Client: My target is a MaoC-like domain-containing protein from Sneathiella. Where does my 89-residue minibinder sit on it?

Target: MAQKLYYDDIKIGDTFTGATVTVDHDKMLEFAVEFDDQPMHLDASAARAMGLKDIVANGAYTFALNSKSVTKIWQQWHFLPSGLGIEVSFTRPIYAGDVLTGEMEVLSVRPSSNPGRGWLETIFRASNQDGEVAFTTKANFLLLCRPD

Starting binder: GKIRARLIRKNVEDPEELHKLRVLTMAIAIAAAHRISGKPSSFKVKFTFDYETNTASLVVPKKHLPKVLAVFERAKKRYGQIELEIEEV

Predicted starting complex, target first:
């Protein structure tokens, strides 16, 4: 991007397109072994016993896989480091071969009590190849206002 | 009661490396919450991430401390430069 967006350039309902990523079987197993070795993430028989069609991606892999999309979106903004409240909702099982497409929507905009700054509240939605939302991330971001 | 579990990532000089490590730190917090849930879907994870201290913070019922430790201690051993703080809240 040649120019980053200031708080003033963003309004409720604005959307930002994330990348499309494919869930990789081997990568999700590696993450499960390292971070979340529950049987449903490692063993197809265990997953089927729970009513799943196959092993399901763990949340750590899902978050990491989509983090590049989220980062590329807010890198278009005059983002200021801050403490973030983050809420991730896992709404559907995610399987190897699924294709996730991300979109971020601005839910609210609010001036900060610190002059020259503003808050965005956003939701990132990762939808699968059938258009179904598989997970979401709500977060807030602090942005610089346009200088005068 | 509840506990606050914090996973604290040491700062590094290279901004691109620091970014990757911050994402990893948040992913580890999510892994702990996912293990507590034990569900493939239909659950939420709430945590905070503080960019000044590179800290992911998760508040969970005290009974889940063993599940949090199973994830966090493994991450600390594997990746280093990560500290763990647990406090009752």
């Amino acid at each position: 991007m040649a120019q980053k967006l200031y708080y003033d350039d963003i309004k409720i309902g604005d959307t930002f397109t994330g990348a499309t990523v494919t869930v990789d079987h081997d990568k999700m197993l590696e993450f499960a072994v390292e971070f979340d070795d529950q049987p449903m993430h490692l063993d197809a028989s265990a997953a089927r016993a729970m009513g799943l069609k196959d092993i399901v991606a763990n949340g750590a892999y899902t978050f990491a896989l989509n983090s590049k999309s989220v980062t590329k979106i807010w890198q278009q903004w005059h983002f200021l480091p801050s403490g973030l409240g983050i809420e991730v909702s896992f709404t559907r099982p995610i399987y190897a071969g699924d294709v996730l497409t991300g979109e971020m929507e601005v839910l609210s905009v609010r001036p900060s009590s610190n002059p020259g700054r503003g808050w965005l509240e956003t939701i990132f939605r990762a939808s699968n190849q059938d258009g179904e939302v598989a997970f979401t991330t709500k977060a807030n971001f602090l942005l610089l206002c346009r200088p005068d | 009661g509840k506990i606050r579990a914090r996973l604290i990532r040491k700062n590094v000089e290279d901004p691109e490396e620091l970014h990757k490590l911050r994402v990893l730190t948040m992913a580890i917090a999510i892994a702990a919450a996912h293990r507590i849930s034990g569900k493939p879907s239909s659950f939420k994870v709430k945590f905070t991430f503080d960019y000044e201290t590179n800290t992911a913070s998760l508040v969970v019922p005290k009974k889940h401390l063993p599940k949090v430790l199973a994830v966090f201690e493994r991450a600390k051993k594997r990746y280093g430069q990560i500290e763990l703080e647990i406090e009752e809240v």

Consultant: A binder strand pairs with the target's strand from Leu84 to Phe90. The binder's first helix lies against the target's Phe35, Ala60 and Phe63, and its second reaches the acidic Glu34 and Asp37. Every structure and outcome here is computed, with no measured affinity behind it.

Client: With that as the baseline, what does the binder mutation K39F do? Lys39, in a loop, only grazes the target's Met40.

Consultant: It is predicted to be neutral. Phe39 rests against the target's Met40 and Met50, but this extra hydrophobic contact apparently adds little.

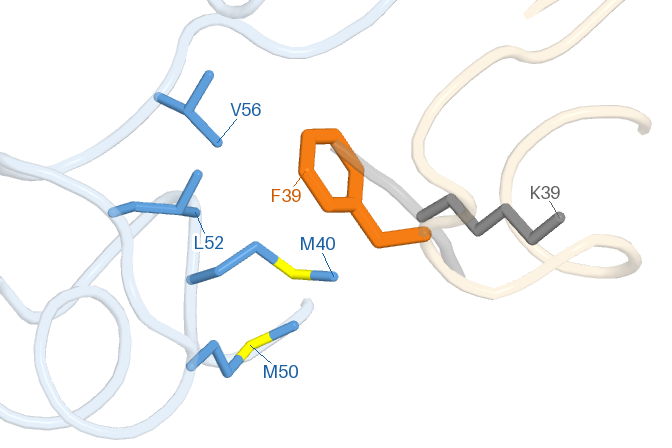
K39F near the target's Met40 and Met50, with the old side chain gray, the new one orange and target residues blue. Only one of the repeated predictions is pictured each time, with dashes for its possible hydrogen bonds; a bond that most other predictions lack is treated as absent in the text.

Client: And E52R? Glu52, in another loop, has no lasting contact with the target.

Consultant: Computed binding goes up, and E52R joins the baseline. Arg52 lies against the target's Pro81 and Ser82, probably helped by its longer reach. Elsewhere, the binder's His34 gains a hydrogen bond to the target's His41.

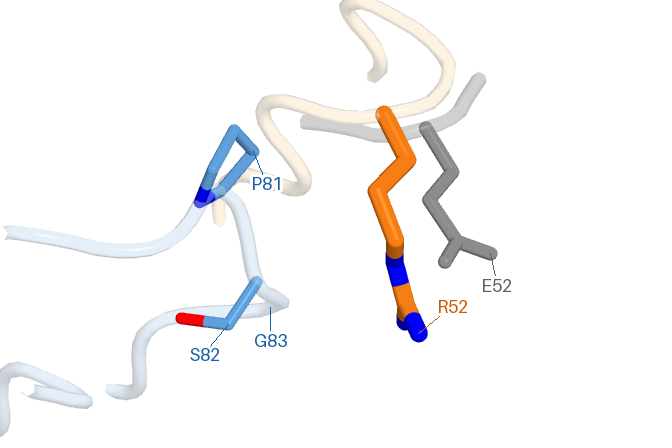
E52R beside the target's Pro81, Ser82 and Gly83.

Client: What about H19R, I28T and Y51M? In the first helix, His19 touches the target's Thr71 and Ile28 its Phe35; loop residue Tyr51 meets its Phe79, Pro81 and Leu84.

Consultant: Computed binding holds level, so the baseline stays. Arg19 hydrogen-bonds to the target's Ser67 but nears its like-charged Lys68, Thr28 hardly reaches Phe35, and Met51 keeps the tyrosine's contacts. Gains and losses may cancel.

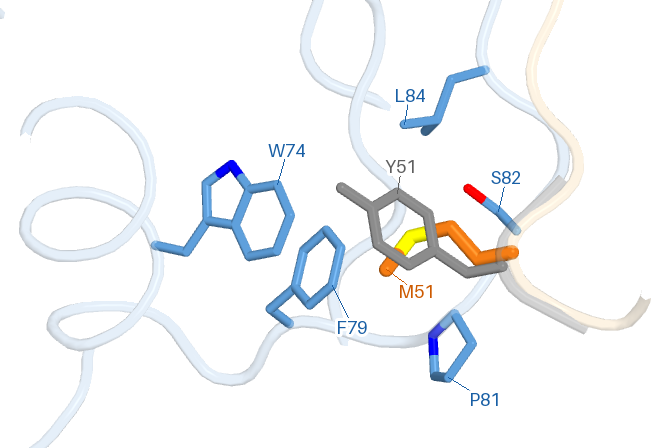
Y51M among the target's Phe79, Pro81 and Leu84.

Client: Next are F47L, R52M and R78G. Strand residue Phe47 pairs with the target's Ile86, Arg52 touches its Pro81 and Ser82, and Arg78, in the second helix, forms a salt bridge with its Glu34.

Consultant: This design is a poorer predicted binder. Leu47 keeps its contacts, but Met52 loses Ser82 and Gly78 loses the bridge. Either loss could matter, as could glycine's tendency to loosen a helix.

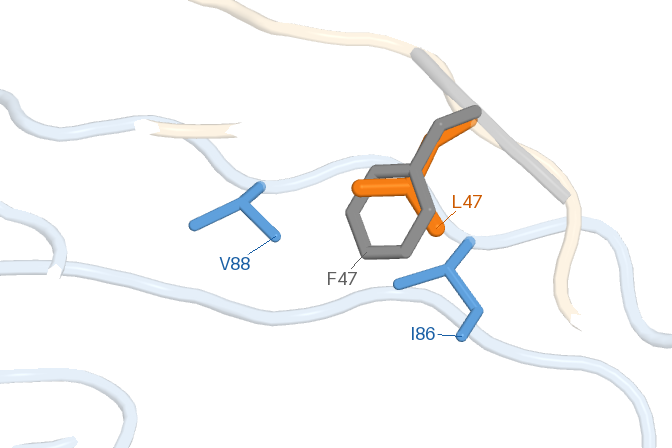
F47L next to the target's Ile86 and Val88.

Client: How do I28M, H34Q, S41Y and S42G fare? Ile28 touches the target's Phe35, His34 hydrogen-bonds to its Asp36 and His41, loop residue Ser41 meets its Val56, and Ser42, starting the strand, skims its Phe90.

Consultant: The design is expected to be a stronger binder and becomes the baseline. Met28 reaches the target's Phe31 as well as Phe35, and Gln34 contacts its Met40 and the backbone of Gly59. Tyr41 covers the target's Thr91, Arg92 and Pro93, while Gly42 makes a backbone hydrogen bond with Phe90. Broader packing and firmer strand pairing plausibly help, though no single mutation can take the credit.

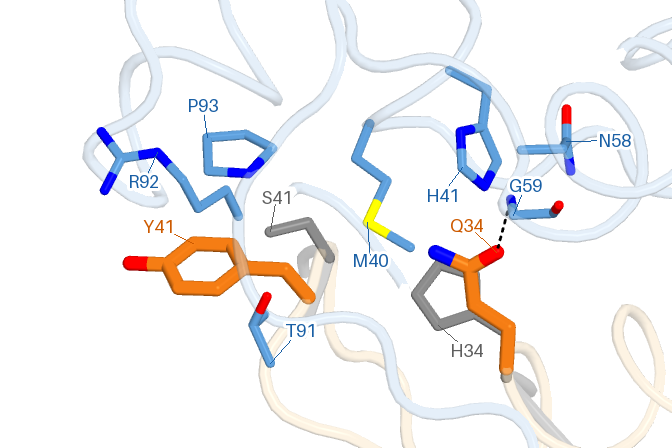
H34Q and S41Y with the target's Met40, His41, Gly59 and Thr91 to Pro93.

Client: Then M26V, M28V and K44I? Met26 lies on the target's Phe63, Met28 on its Phe31 and Phe35, and strand residue Lys44 forms a salt bridge with its Glu87.

Consultant: Computed binding goes down sharply. Val26 still touches Phe63, but Val28 misses Phe31 and Ile44 cannot pair with a charge. Two valines, branched close to the backbone, may also destabilize the first helix.

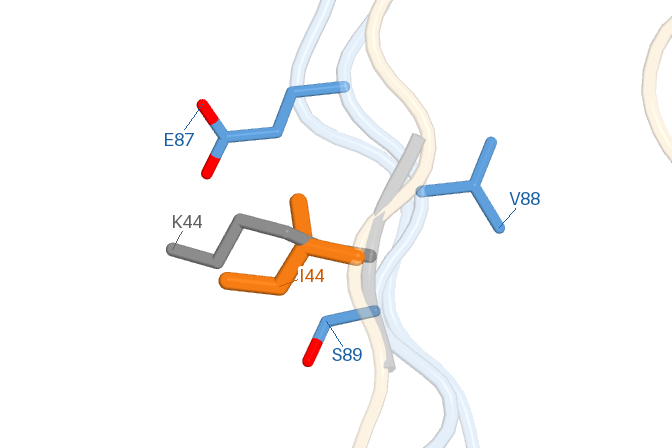
K44I opposite the target's Glu87 and Ser89.

Client: What of V23L, I30V and K46H? Val23 meets the target's Ala64 and Ser67, Ile30 sits in a pocket lined by its Gly59, Ala60, Phe63, Val88 and Phe90, and Lys46 touches its Glu87.

Consultant: Together they are predicted to be neutral and are not kept. Leu23 loses Ala64, Val30 loses Val88, and His46 only brushes the target strand, suggesting some tolerance for small packing changes.

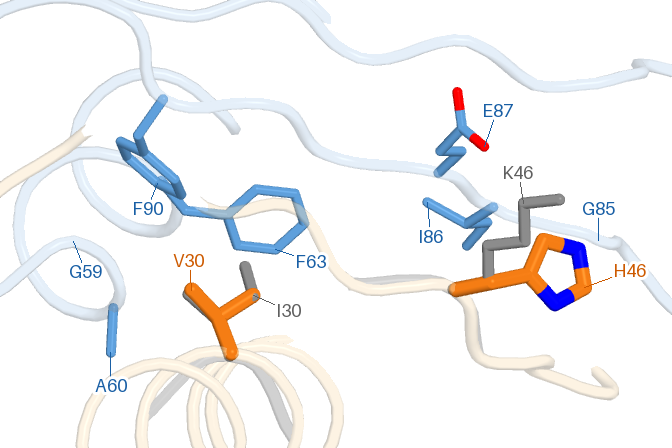
I30V and K46H with the target's Ala60, Phe63, Glu87 and Phe90.

Client: And E16Y? Glu16, in the first helix, has a salt bridge to the target's Lys68.

Consultant: Predicted binding is about the same. Tyr16 finds no stable partner on the target, so that bridge seems dispensable.

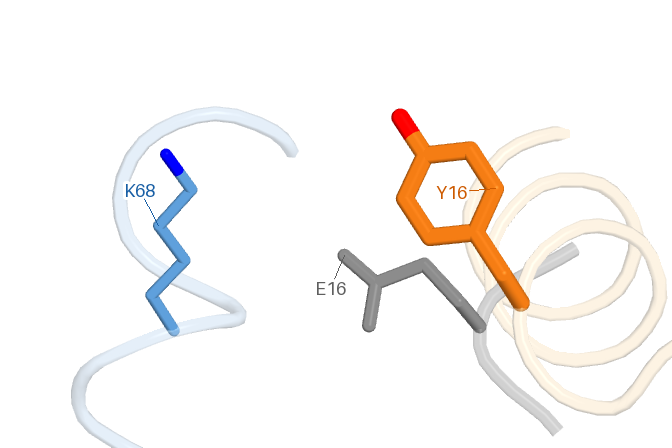
E16Y near the target's Lys68.

Client: What does R78K do? Arg78 lies against the target's Glu34 and Phe35, pairing with the glutamate's charge.

Consultant: Computed binding hardly moves. Lys78 gives up Phe35 but keeps the salt bridge, so either positive side chain appears to serve.

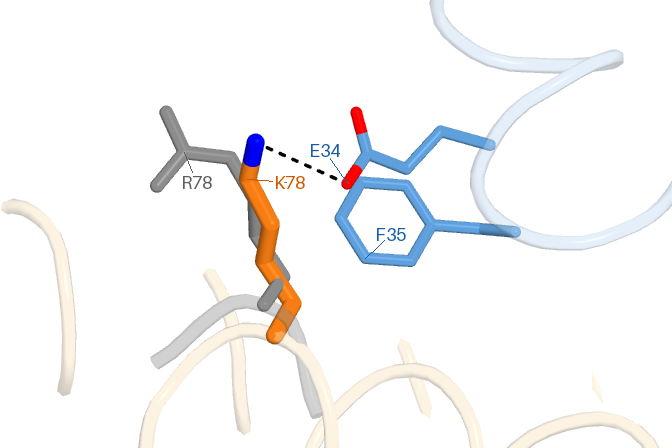
R78K beside the target's Glu34 and Phe35.

Client: And K44R? Lys44 touches the target's Ser89 and bridges to its Glu87.

Consultant: This mutation is also predicted to be neutral. Arg44 leaves Ser89 but retains the bridge, which is probably the more useful contact.

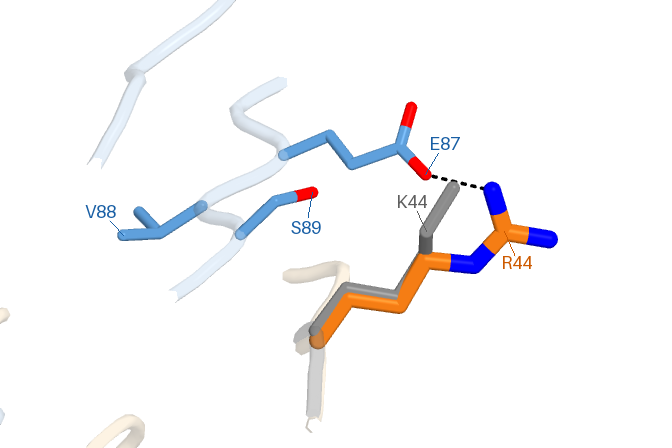
K44R across from the target's Glu87 and Ser89.

Client: How about R9V, I30V and K76V? Ile30 occupies the pocket by the target's Phe63, while Arg9, in the first strand, and Lys76, in the second helix, make no persistent target contact.

Consultant: This is a better predicted binder, and all three enter the baseline. Val30 keeps the pocket contacts, Val9 and Val76 stay off the interface, and the binder's Arg35 regains a salt bridge to the target's Asp37. The contacts do not clearly explain the gain, and I30V also appears in a neutral design.

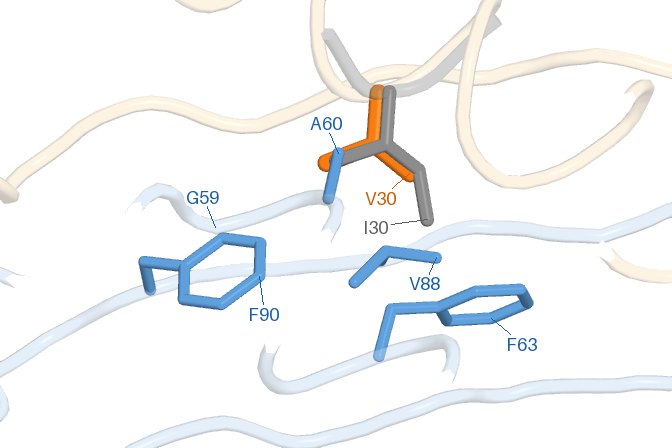
I30V among the target's Gly59, Ala60, Phe63, Val88 and Phe90.

Client: Next come M28S, Y41Q and F49W. Met28 now touches just the target's Phe35, Tyr41 covers its Thr91 to Pro93, and Phe49 pairs with the backbone of its Leu84.

Consultant: The design is predicted to bind far worse. Gln41 and Trp49 keep those partners, but Ser28 scarcely reaches Phe35, and the binder's Val30 loses part of its pocket. Reduced hydrophobic packing may contribute, though a neutral design tolerates Thr28, so Ser28 cannot simply be blamed.

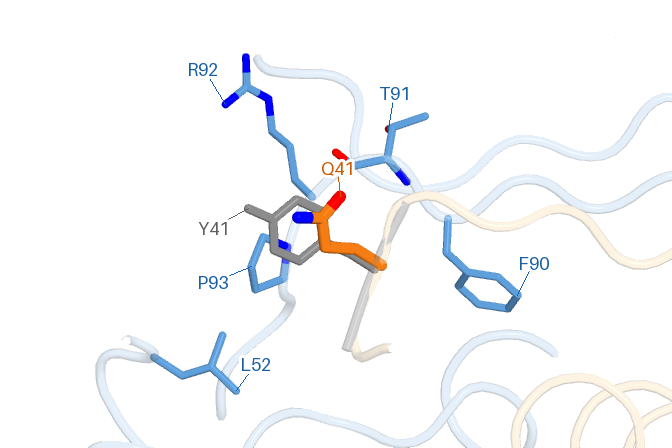
Y41Q against the target's Thr91, Arg92 and Pro93.

Client: What about L24Y, P40Y, R52L and R78K? Leu24 touches the target's Phe35, and loop residue Pro40 its Met40, Met50 and Leu52. Arg52 meets its Pro81 and Ser82, and Arg78 its Glu34 and Phe35.

Consultant: Computed binding goes down. Tyr24 keeps Phe35, Tyr40 adds the target's Val56 and Lys78 holds the bridge, but the new leucine loses Ser82. Since R78K alone is neutral, that loss, the missing rigidity of proline or the tyrosines' bulk are likelier causes.

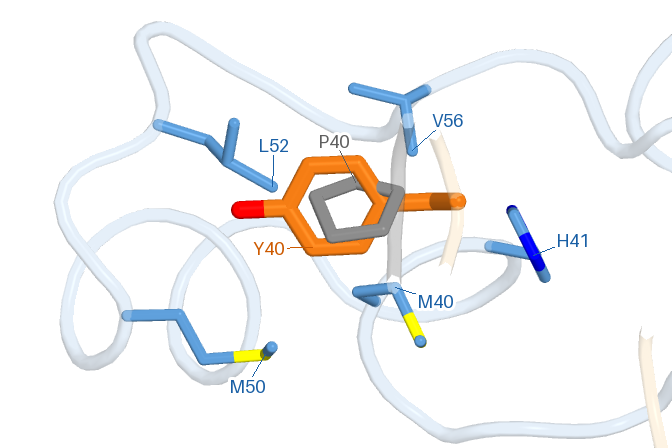
P40Y among the target's Met40, Met50, Leu52 and Val56.

Client: And T48I? Thr48, on the pairing strand, just skims the target's Leu84 and Gly85.

Consultant: No real change in binding is predicted. Ile48 only grazes the target's Gly83 and Leu84, presumably too lightly to matter.

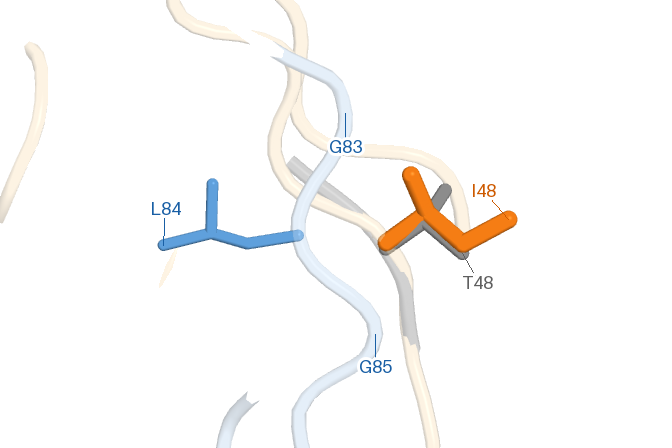
T48I alongside the target's Gly83, Leu84 and Gly85.

Client: What does K39M do to Lys39's faint contact with the target's Met40?

Consultant: Computed binding stays level. Met39 brushes the target's Met50 instead. As with phenylalanine, a hydrophobic side chain seems to earn nothing here.

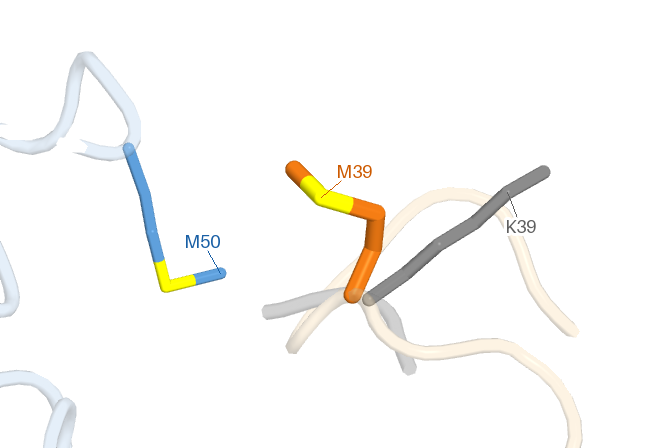
K39M near the target's Met50.

Client: Then L24M, V30L and V45F? Leu24 rests on the target's Phe35, Val30 fills the pocket, and Val45 meets the target's Val88 through both packing and a backbone hydrogen bond.

Consultant: A weaker binder is expected. Met24 leaves Phe35, Leu30 loses the target's Gly59 and Phe90, and Phe45 keeps only the backbone bond. The binder's Lys44 also loses its salt bridge. Larger or differently branched side chains may fit poorly around Val88.

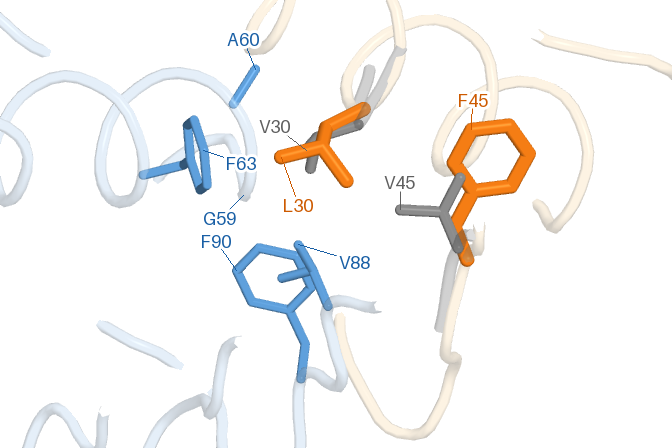
V30L and V45F with the target's Phe63, Val88 and Phe90.

Client: How about T25I, M26K, Q34E and Y79F? Thr25 has no regular target contact, Met26 touches the target's Phe63, Gln34 meets its Met40 and Gly59, and Tyr79 grazes its Phe35.

Consultant: The set is predicted to be neutral. Ile25 and Phe79 change little, and Lys26 still lies on Phe63, probably through its hydrocarbon stem. Glu34 keeps the Gly59 hydrogen bond and adds one to the target's His41, perhaps offset by repulsion from its Asp36.

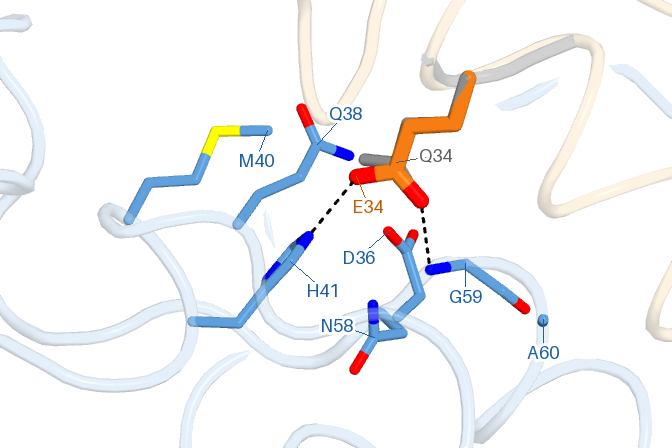
Q34E among the target's Asp36, Met40, His41 and Gly59.

Client: And A27F, P40F, G42W and A75I? Ala27 sits against the target's Ala60, Pro40 touches its Met40, Met50 and Leu52, Gly42 pairs with its Phe90, and Ala75 barely reaches its Phe35.

Consultant: This is a much poorer predicted binder. Phe27 contacts the target's Phe31, Phe63, Ala64 and Ser67, Phe40 keeps proline's partners, Trp42 adds the target's Thr91, and Ile75 meets Phe35. Yet the binder's Val23 and Met26 lose their packing, suggesting that added bulk pushes the first helix away.

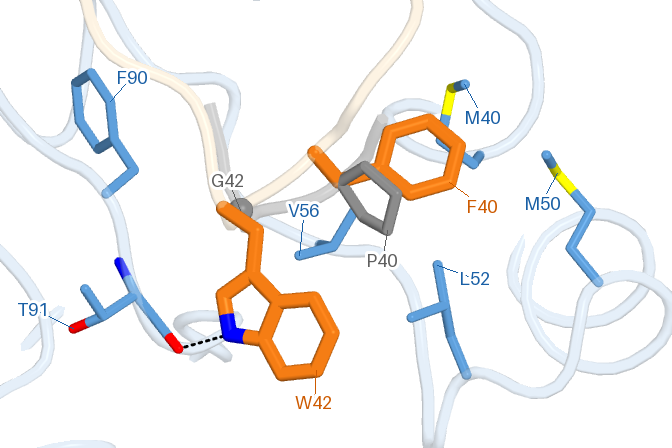
P40F and G42W with the target's Met40, Met50, Phe90 and Thr91.

Client: Which design comes out best overall?

Consultant: The one carrying R9V, I28M, I30V, H34Q, S41Y, S42G, E52R and K76V. It is predicted to bind far better than the start, with a confidently modelled interface.

Its sequence: GKIRARLIVKNVEDPEELHKLRVLTMAMAVAAAQRISGKPYGFKVKFTFDYRTNTASLVVPKKHLPKVLAVFERAVKRYGQIELEIEEV

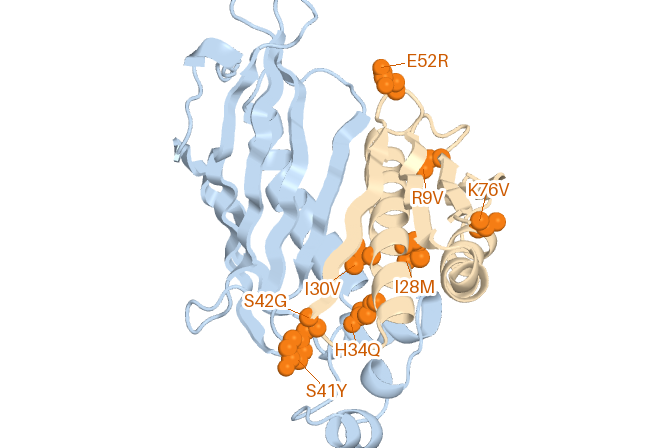
The final complex, with the target pale blue, the binder pale orange and side chains that differ from the start as orange spheres.

Client: So what does this target want from a binder?

Consultant: The predictions favor a binder strand, from Gly42 to Phe49, paired with the target's backbone, beside a closely fitting hydrophobic helix. On that helix they favor Leu24 and Met28 against the target's Phe35, a small Ala27, and valine or isoleucine at 30. In the binder's loops they favor Pro40, Tyr41 and Arg52, although only Arg52 shows its benefit in isolation. Positive side chains at binder positions 35, 44, 74 and 78 match the target's acids, with lysine or arginine serving at 44 and 78.

Mostly on the evidence of combined mutations, the predictions argue against crowding binder positions 27, 30 and 45, replacing Arg52, or removing the charges at 44 and 78. Extra contact alone does not ensure better computed binding.